Fitting a nanobody to a charged helical surface

A helical surface crowded with both kinds of charge poses an awkward chemical problem: a binder must compete with water for polar groups while covering the nonpolar patches between them. Our example is a ribosomal subunit interface protein from Bacteroidota. Every structure and effect here comes from comparing computed models, and nothing is measured.

The target sequence: MEIGIHAVGFSMAGNLRDFVEAKVSKLVRFDDDIESADVYLKLGNDQEERKVAEVKLQLRGDVLFAEKPGASFEEATDEAVEAVRRQLMKRKGKQRD

The starting nanobody: QVQLVESGGGLVQAGGSLRLSCAASGFTFDDGAMAWYRQAPGKEREWVAAIILAIDRTRYADSVKGRFTISRDNAKNTVYLQMNSLKPEDTAVYYCNVLDLPGWRGSKHYWGQGTQVTVSA

Computed backbone of the complex, before any changes:
Amino acid sequence: MEIGIHAVGFSMAGNLRDFVEAKVSKLVRFDDDIESADVYLKLGNDQEERKVAEVKLQLRGDVLFAEKPGASFEEATDEAVEAVRRQLMKRKGKQRD
Amino acid sequence: QVQLVESGGGLVQAGGSLRLSCAASGFTFDDGAMAWYRQAPGKEREWVAAIILAIDRTRYADSVKGRFTISRDNAKNTVYLQMNSLKPEDTAVYYCNVLDLPGWRGSKHYWGQGTQVTVSA
């Protein structure tokens, strides 16, 4: 699985990159079909300037996607990865049927 | 309970080598991430290296690339930092860190107490 992590409009600290990569890498334990994962870290446009994480999984013949806000990029990433994990488990259930 | 114990620090002449160890307890290295940080006198703690355990991916700060190597031994539940070609500017307290704990949702960090590395000119 190839992992790309992209900071949109800011410079990302090394520890943030490694945290995000670690969270996304857990997905390899669920599905061998994942070809790549891309994470986009963005600052929100609302008055609170909340952090946003977008996770896109490229599968063989499919794309899974989630976008979540959080008080930090770490929290937003954790939420977004959990959301795509749930979609991945749902997809695997359909394929077995 | 998660615990981290660093060792292997000491005094070394410039150009020398040291290997730091971080013995971990309370979790295994199935996934998650471990990291090394350092803090020099009068400076903020800075990231040095990380290992992404599920995919065995390593990353390094620009200041240490080519000189430092992070590794792990799953049987000993230990992470290492091999430091070669040491410079006086590498003088710092080195800390081991759980960057992402296996199986846990959230972002709780765990730190060791640190080990002193001193590089003389």

Numbering runs sequentially along each chain, with no antibody scheme. The binder's CDR2 loop meets target Asp18 and Glu21, while CDR1 and CDR3 approach target Lys23, Lys26 and Arg29. Mutated residues are always the binder's, and each trial builds on the best design so far, the incumbent.

We begin with Ala54 to Leu, Leu101 to Ser and Gly106 to His. Ala54 grazes target Ser25; the backbone of Leu101 hydrogen-bonds to target Lys26, and that of Gly106 to Lys23 and Asp78. The prediction reads as roughly affinity-neutral, so the incumbent stays. Leu54 reaches target Arg29 and Ser101 keeps the backbone bond, but His106 loses glycine's bonds and binder Arg105 its salt bridges. Gains and losses may cancel.

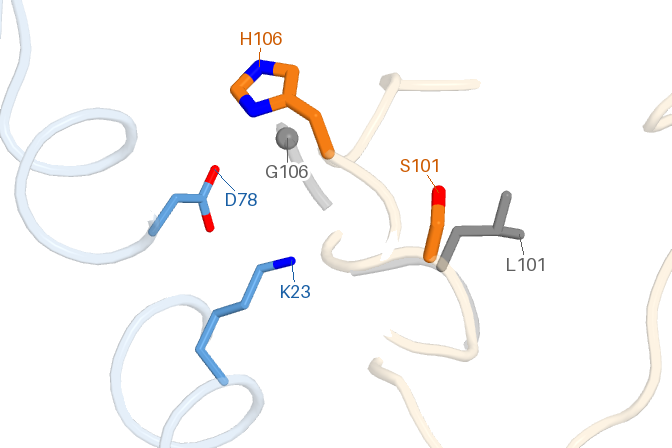
Gly106 to His and Leu101 to Ser with target Lys23 and Asp78; in close-ups, old side chains are gray, new ones orange and target residues blue. Each close-up shows one of several predicted models, with close polar atoms joined by dashes; the description keeps to bonds found in a majority of the models.

Next come Arg59 to Met, Asp100 to Arg and Gly106 to Leu. Arg59 pairs with target Asp18, Asp100 with Lys23 and Lys26, and Gly106 makes its backbone bonds. Following these mutations, predicted binding is far weaker. No reliable complex emerges. Arginine facing lysines suggests repulsion, though any of the mutations could contribute.

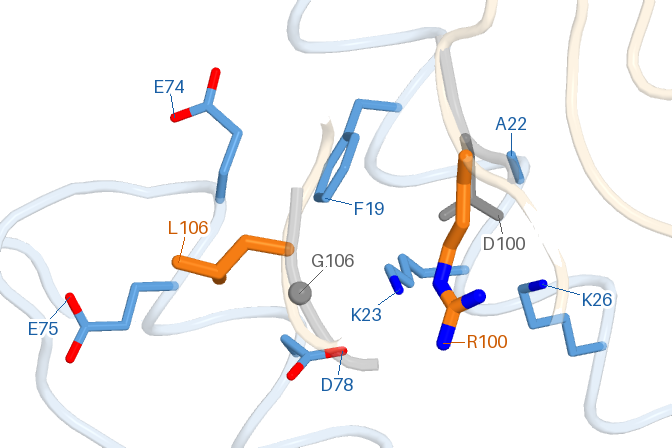
Asp100 to Arg and Gly106 to Leu, overlaid on the earlier pose, with target Lys23, Lys26 and Asp78.

Now take Asp31 to Glu, Ile52 to Arg and Asp100 to Thr. Asp31 pairs with target Lys26 and Arg29, Ile52 rests against Asp18, Glu21 and Ala22, and Asp100 pairs with the lysines. For the modelled complex, this variant is strongly affinity-reducing. Its placement is uncertain; perhaps arginine crowds isoleucine's spot, or the lysines miss their acidic partner.

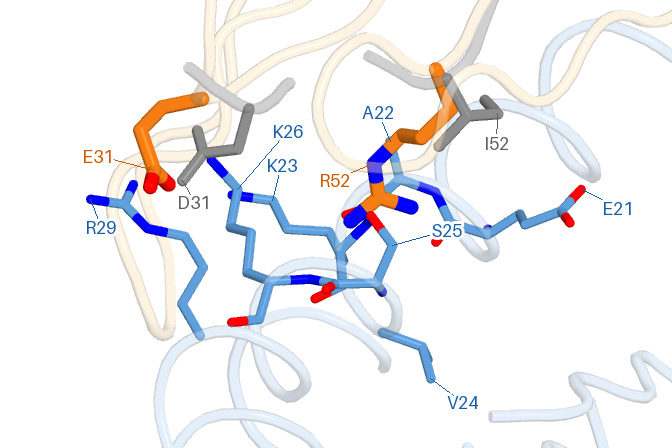
Ile52 to Arg and Asp31 to Glu, overlaid on the earlier pose, with target Glu21, Ala22, Lys26 and Arg29.

The fourth trial combines Ile52 to Tyr, at that same spot, with Pro102 to Ser, where proline brushes target Lys26. Assessed by prediction, this binder falls far short of the incumbent. It finds no dependable pose. The ring may be too bulky, and losing proline may loosen CDR3.

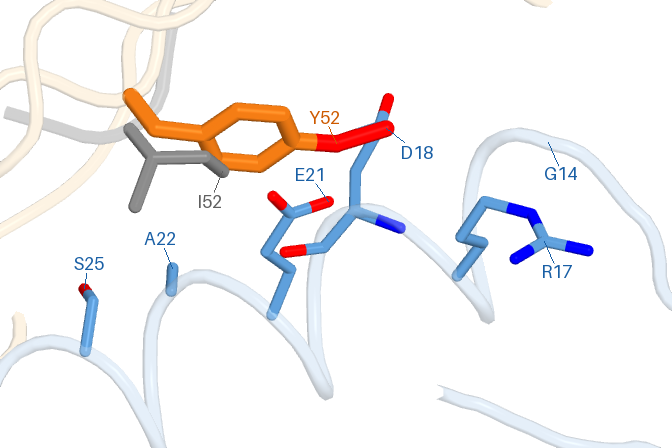
Ile52 to Tyr with target Asp18, Glu21 and Ala22.

Then we have Asp31 to Asn, Ala33 to Thr and Gly106 to Arg. Asp31 holds its salt bridges, Ala33 skims target Ala22, and Gly106 bonds to Lys23 and Asp78. All told, the variant is predicted to bind more strongly, and it becomes the incumbent. Asn31 lies against target Lys26 without a salt bridge, and Arg106 keeps only the Lys23 bond. Binder Thr33 and Trp47 now pack against target Asp18, and binder Leu101 against Ala22. Better packing may outweigh the lost charge pairs, but we cannot credit any single mutation.

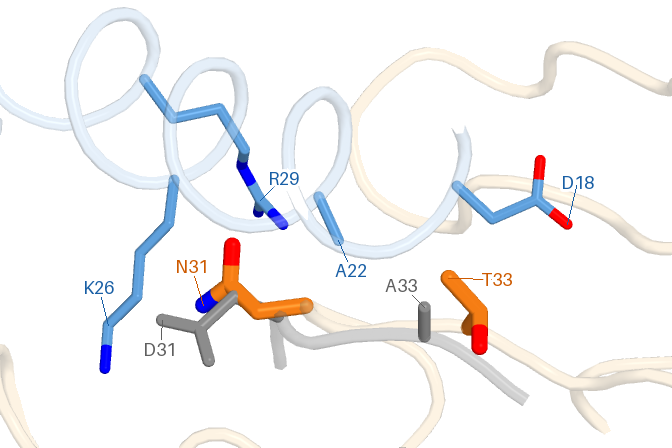
Asp31 to Asn and Ala33 to Thr with target Asp18, Ala22, Lys26 and Arg29.

Consider Leu101 to Gln alone. Leucine now lies across target Ala22, Lys23 and Lys26. My short summary of the prediction is: much worse. The model cannot settle on a complex. Lysine's stem is hydrocarbon, so an amide probably suits this patch poorly. Serine was tolerated earlier, but alongside other mutations and before leucine packed against Ala22.

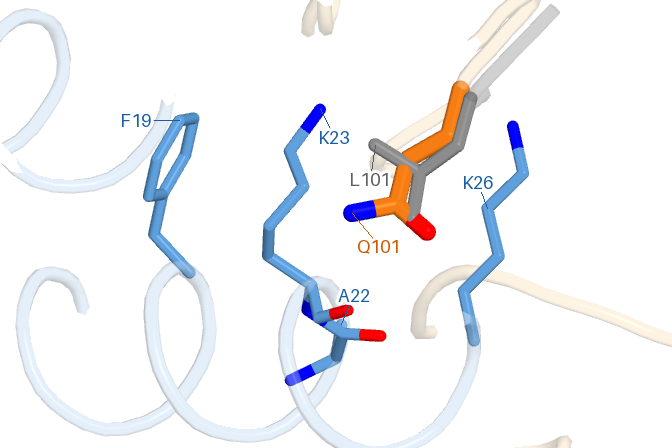
Leu101 to Gln with target Ala22, Lys23 and Lys26.

The seventh trial pairs Ala54 to Asn with Leu101 to Val. Alanine sits against target Ser25 and Arg29, and leucine covers the same patch. The computed verdict is sharply affinity-reducing. No convincing pose appears. Valine may lack the necessary reach, although Asn54 could be responsible too.

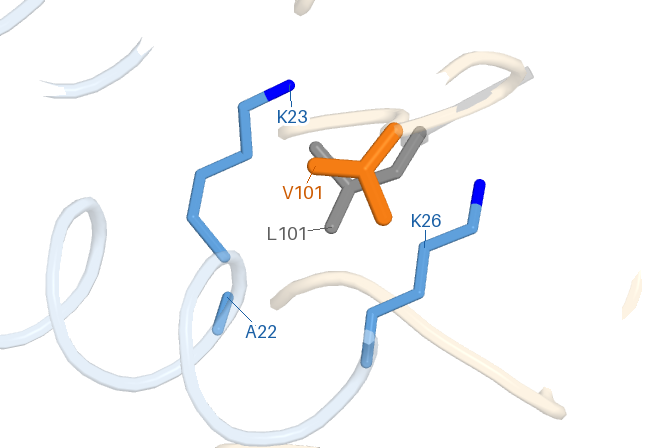
Leu101 to Val with target Ala22, Lys23 and Lys26.

We turn to Ile52 to Phe, Gly103 to His and Trp104 to Phe. Ile52 sits by target Ala22, Gly103 grazes the lysines, and Trp104 spreads over Lys26, Leu27, Phe30 and Arg85. With these mutations, the binder is expected to bind far more weakly. Its position is unresolved. Possibly phenylalanine is too large at 52 and too small at 104.

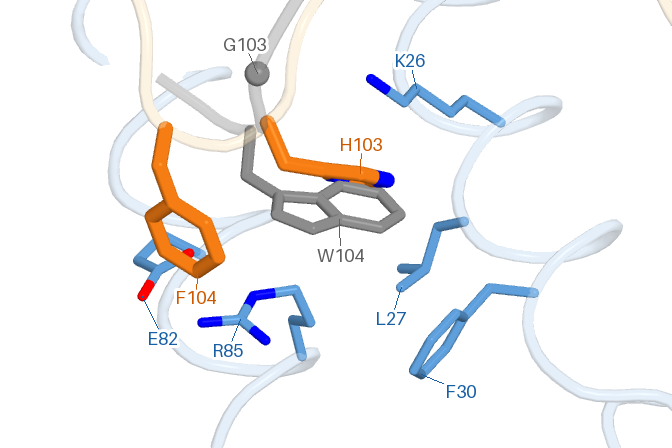
Trp104 to Phe and Gly103 to His, overlaid on the earlier pose, with target Leu27, Phe30 and Arg85.

Next are Arg59 to His and Gly103 to Asn. Arg59 bonds to target Gly14 and pairs with Asp18, but sits near the like charge of Arg17; Gly103 hardly reaches the lysines. In the predicted complex, this change is strongly affinity-enhancing, and both mutations carry forward. His59 packs against target Arg17 and hydrogen-bonds to Glu21, Asn103's backbone bonds to Lys26, and binder Arg57 reaches the backbone of target Ile3. Relieved repulsion and new hydrogen bonds plausibly share the benefit.

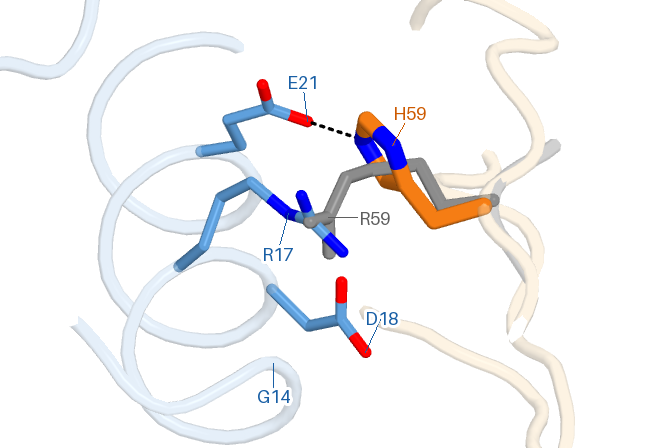
Arg59 to His with target Gly14, Arg17, Asp18 and Glu21.

Now come Asn31 to Pro, Leu99 to Ile and Leu101 to Glu. The old residues rest on target Lys26, Phe19 and the Ala22 patch, respectively. On assessment, the modelled binder badly underperforms the incumbent. Ile99 keeps Phe19, but Pro31 scarcely reaches Lys26. Glu101 forms salt bridges with both lysines while giving up Ala22 and the backbone bond. Exposed charge pairs apparently fail to repay the losses.

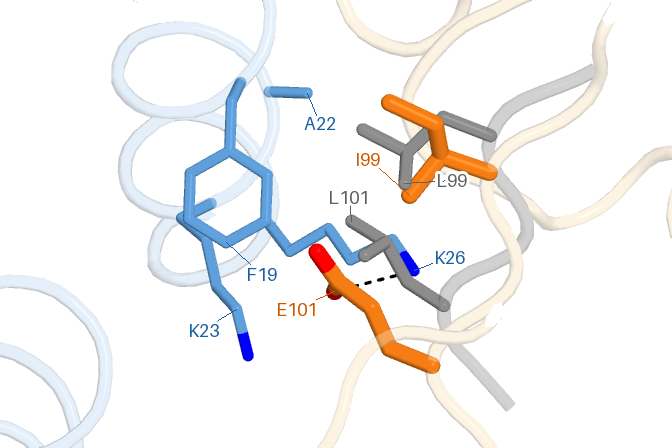
Leu101 to Glu and Leu99 to Ile with target Phe19, Ala22, Lys23 and Lys26.

The eleventh trial is Arg106 to Gly, where arginine by now only brushes target Lys23. Altogether, this variant is predicted to bind more strongly, and it takes over as incumbent. The backbone bonds to target Lys23 and Asp78 are restored, probably because glycine lets the loop approach closely. So the fifth trial likely gained despite its arginine.

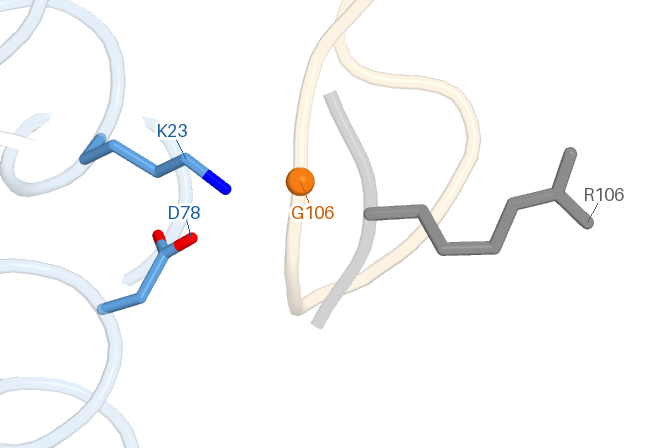
Arg106 to Gly with target Lys23 and Asp78.

Then come His59 to Arg and Trp104 to Phe. Histidine contacts target Arg17 and Glu21, and tryptophan covers the patch around Leu27 and Phe30. Put briefly, the prediction is far worse. Arg59 pairs with target Asp18 and Glu21 but again neighbours Arg17, while Phe104 loses Phe30. The backbone bonds involving target Ile3 and binder Asn103 also vanish. Repulsion and reduced coverage may both matter.

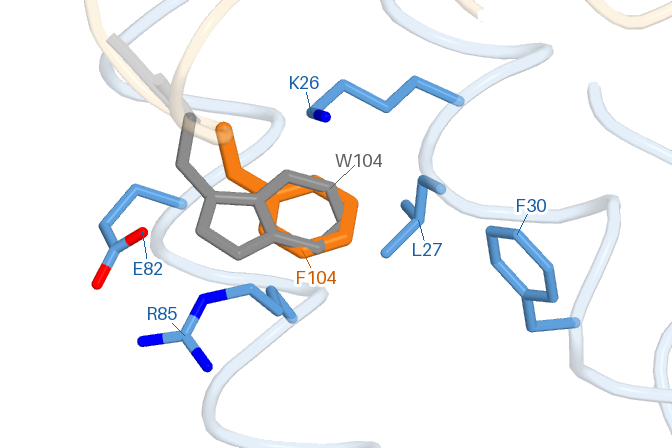
Trp104 to Phe with target Lys26, Leu27, Phe30 and Arg85.

Take Gly32 to Ala with Arg57 to Gly. Gly32 grazes target Ala22, while Arg57 pairs with Glu21 and bonds to the Ile3 backbone. The model marks this as heavily affinity-reducing. No trustworthy complex forms. Removing arginine's anchoring is the likelier cause, though the added methyl is not tested separately.

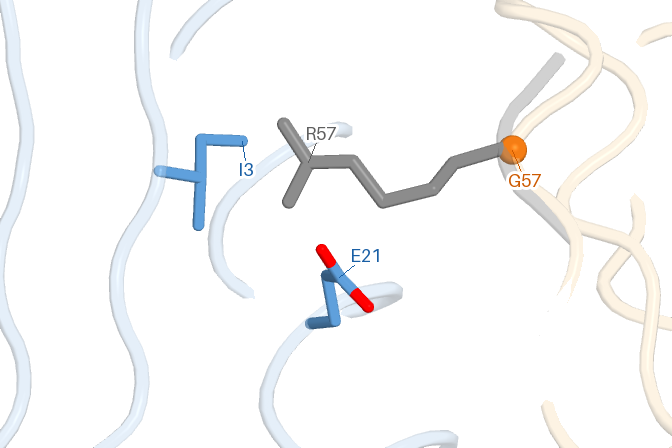
Arg57 to Gly, overlaid on the earlier pose, with target Ile3 and Glu21.

Here is Ile52 to Leu, an isomer swap against target Asp18, Glu21 and Ala22. Following it, predicted binding is weaker. Leucine keeps Glu21 and Ala22 but loses Asp18, and binder Ile55 slips off target Ile3. Since size is unchanged, the position of the branch seems to matter.

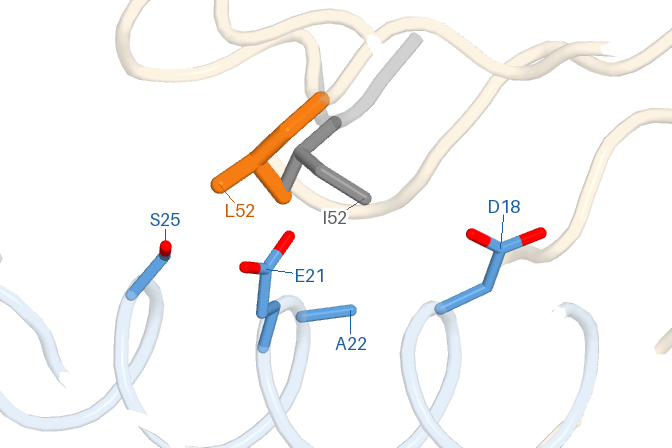
Ile52 to Leu with target Asp18, Glu21 and Ala22.

The fifteenth trial joins Ala54 to Arg, Leu101 to Gln and Pro102 to Ser. Alanine touches target Ser25 and Arg29, leucine covers its patch, and proline skims Lys26. For the computed complex, the combination is severely affinity-reducing. The binder adopts a different pose, with Arg54 pairing with target Glu67, Gln101 bonding to the backbone around Phe65, and Ser102 making no lasting contact. The move suggests that the original fit is disrupted.

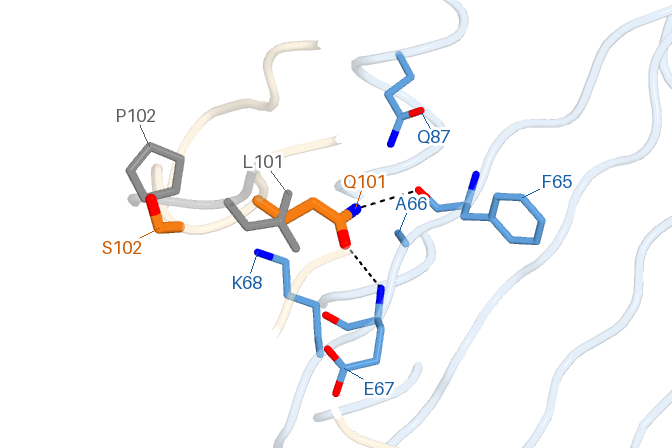
Leu101 to Gln and Pro102 to Ser with target Phe65 through Lys68, the old binder overlaid on the new pose.

Now consider Pro102 to Ser by itself, again replacing a light touch on target Lys26. Assessed in the model, the binder underperforms the incumbent. Ser102 gains a backbone bond to Lys26, but binder Leu101 stops packing against that lysine. Proline may serve mainly to hold its neighbour in place.

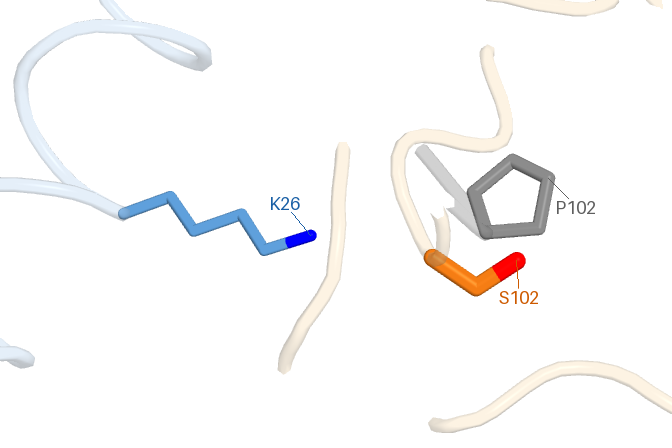
Pro102 to Ser with target Lys26.

The best design is therefore the eleventh trial's, carrying Asp31 to Asn, Ala33 to Thr, Arg59 to His and Gly103 to Asn. It has a confidently modelled interface and is predicted to bind far better than the starting nanobody.

Its sequence: QVQLVESGGGLVQAGGSLRLSCAASGFTFDNGTMAWYRQAPGKEREWVAAIILAIDRTHYADSVKGRFTISRDNAKNTVYLQMNSLKPEDTAVYYCNVLDLPNWRGSKHYWGQGTQVTVSA

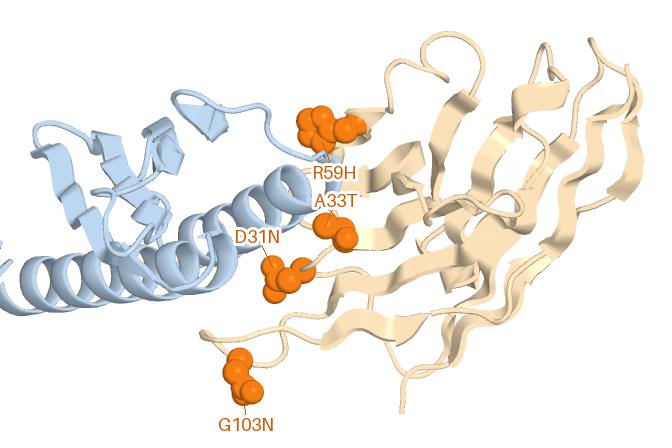
The final complex, with the target pale blue, the binder pale orange and side chains differing from the start as orange spheres.

So what does this target want? The predictions favor well-shaped nonpolar side chains: binder Ile52 beside target Ala22, Leu101 across the lysine stems, and, less directly tested, Trp104 over Leu27 and Phe30 and Leu99 on Phe19. They favor a CDR3 that offers its backbone to target Lys23, Lys26 and Asp78, with proline at 102 and glycine at 106.

Among polar residues, they favor binder Arg57 at target Glu21, His59 beside Arg17, Thr33 against Asp18, and asparagines at 31 and 103 near Lys26, although these are tested only in combination. They argue against bulky or differently branched residues at 52, a polar replacement for the packed Leu101, and arginine facing the target's own positive charges. Here, extra salt bridges are no guarantee of better predicted binding when packing and backbone bonds are lost.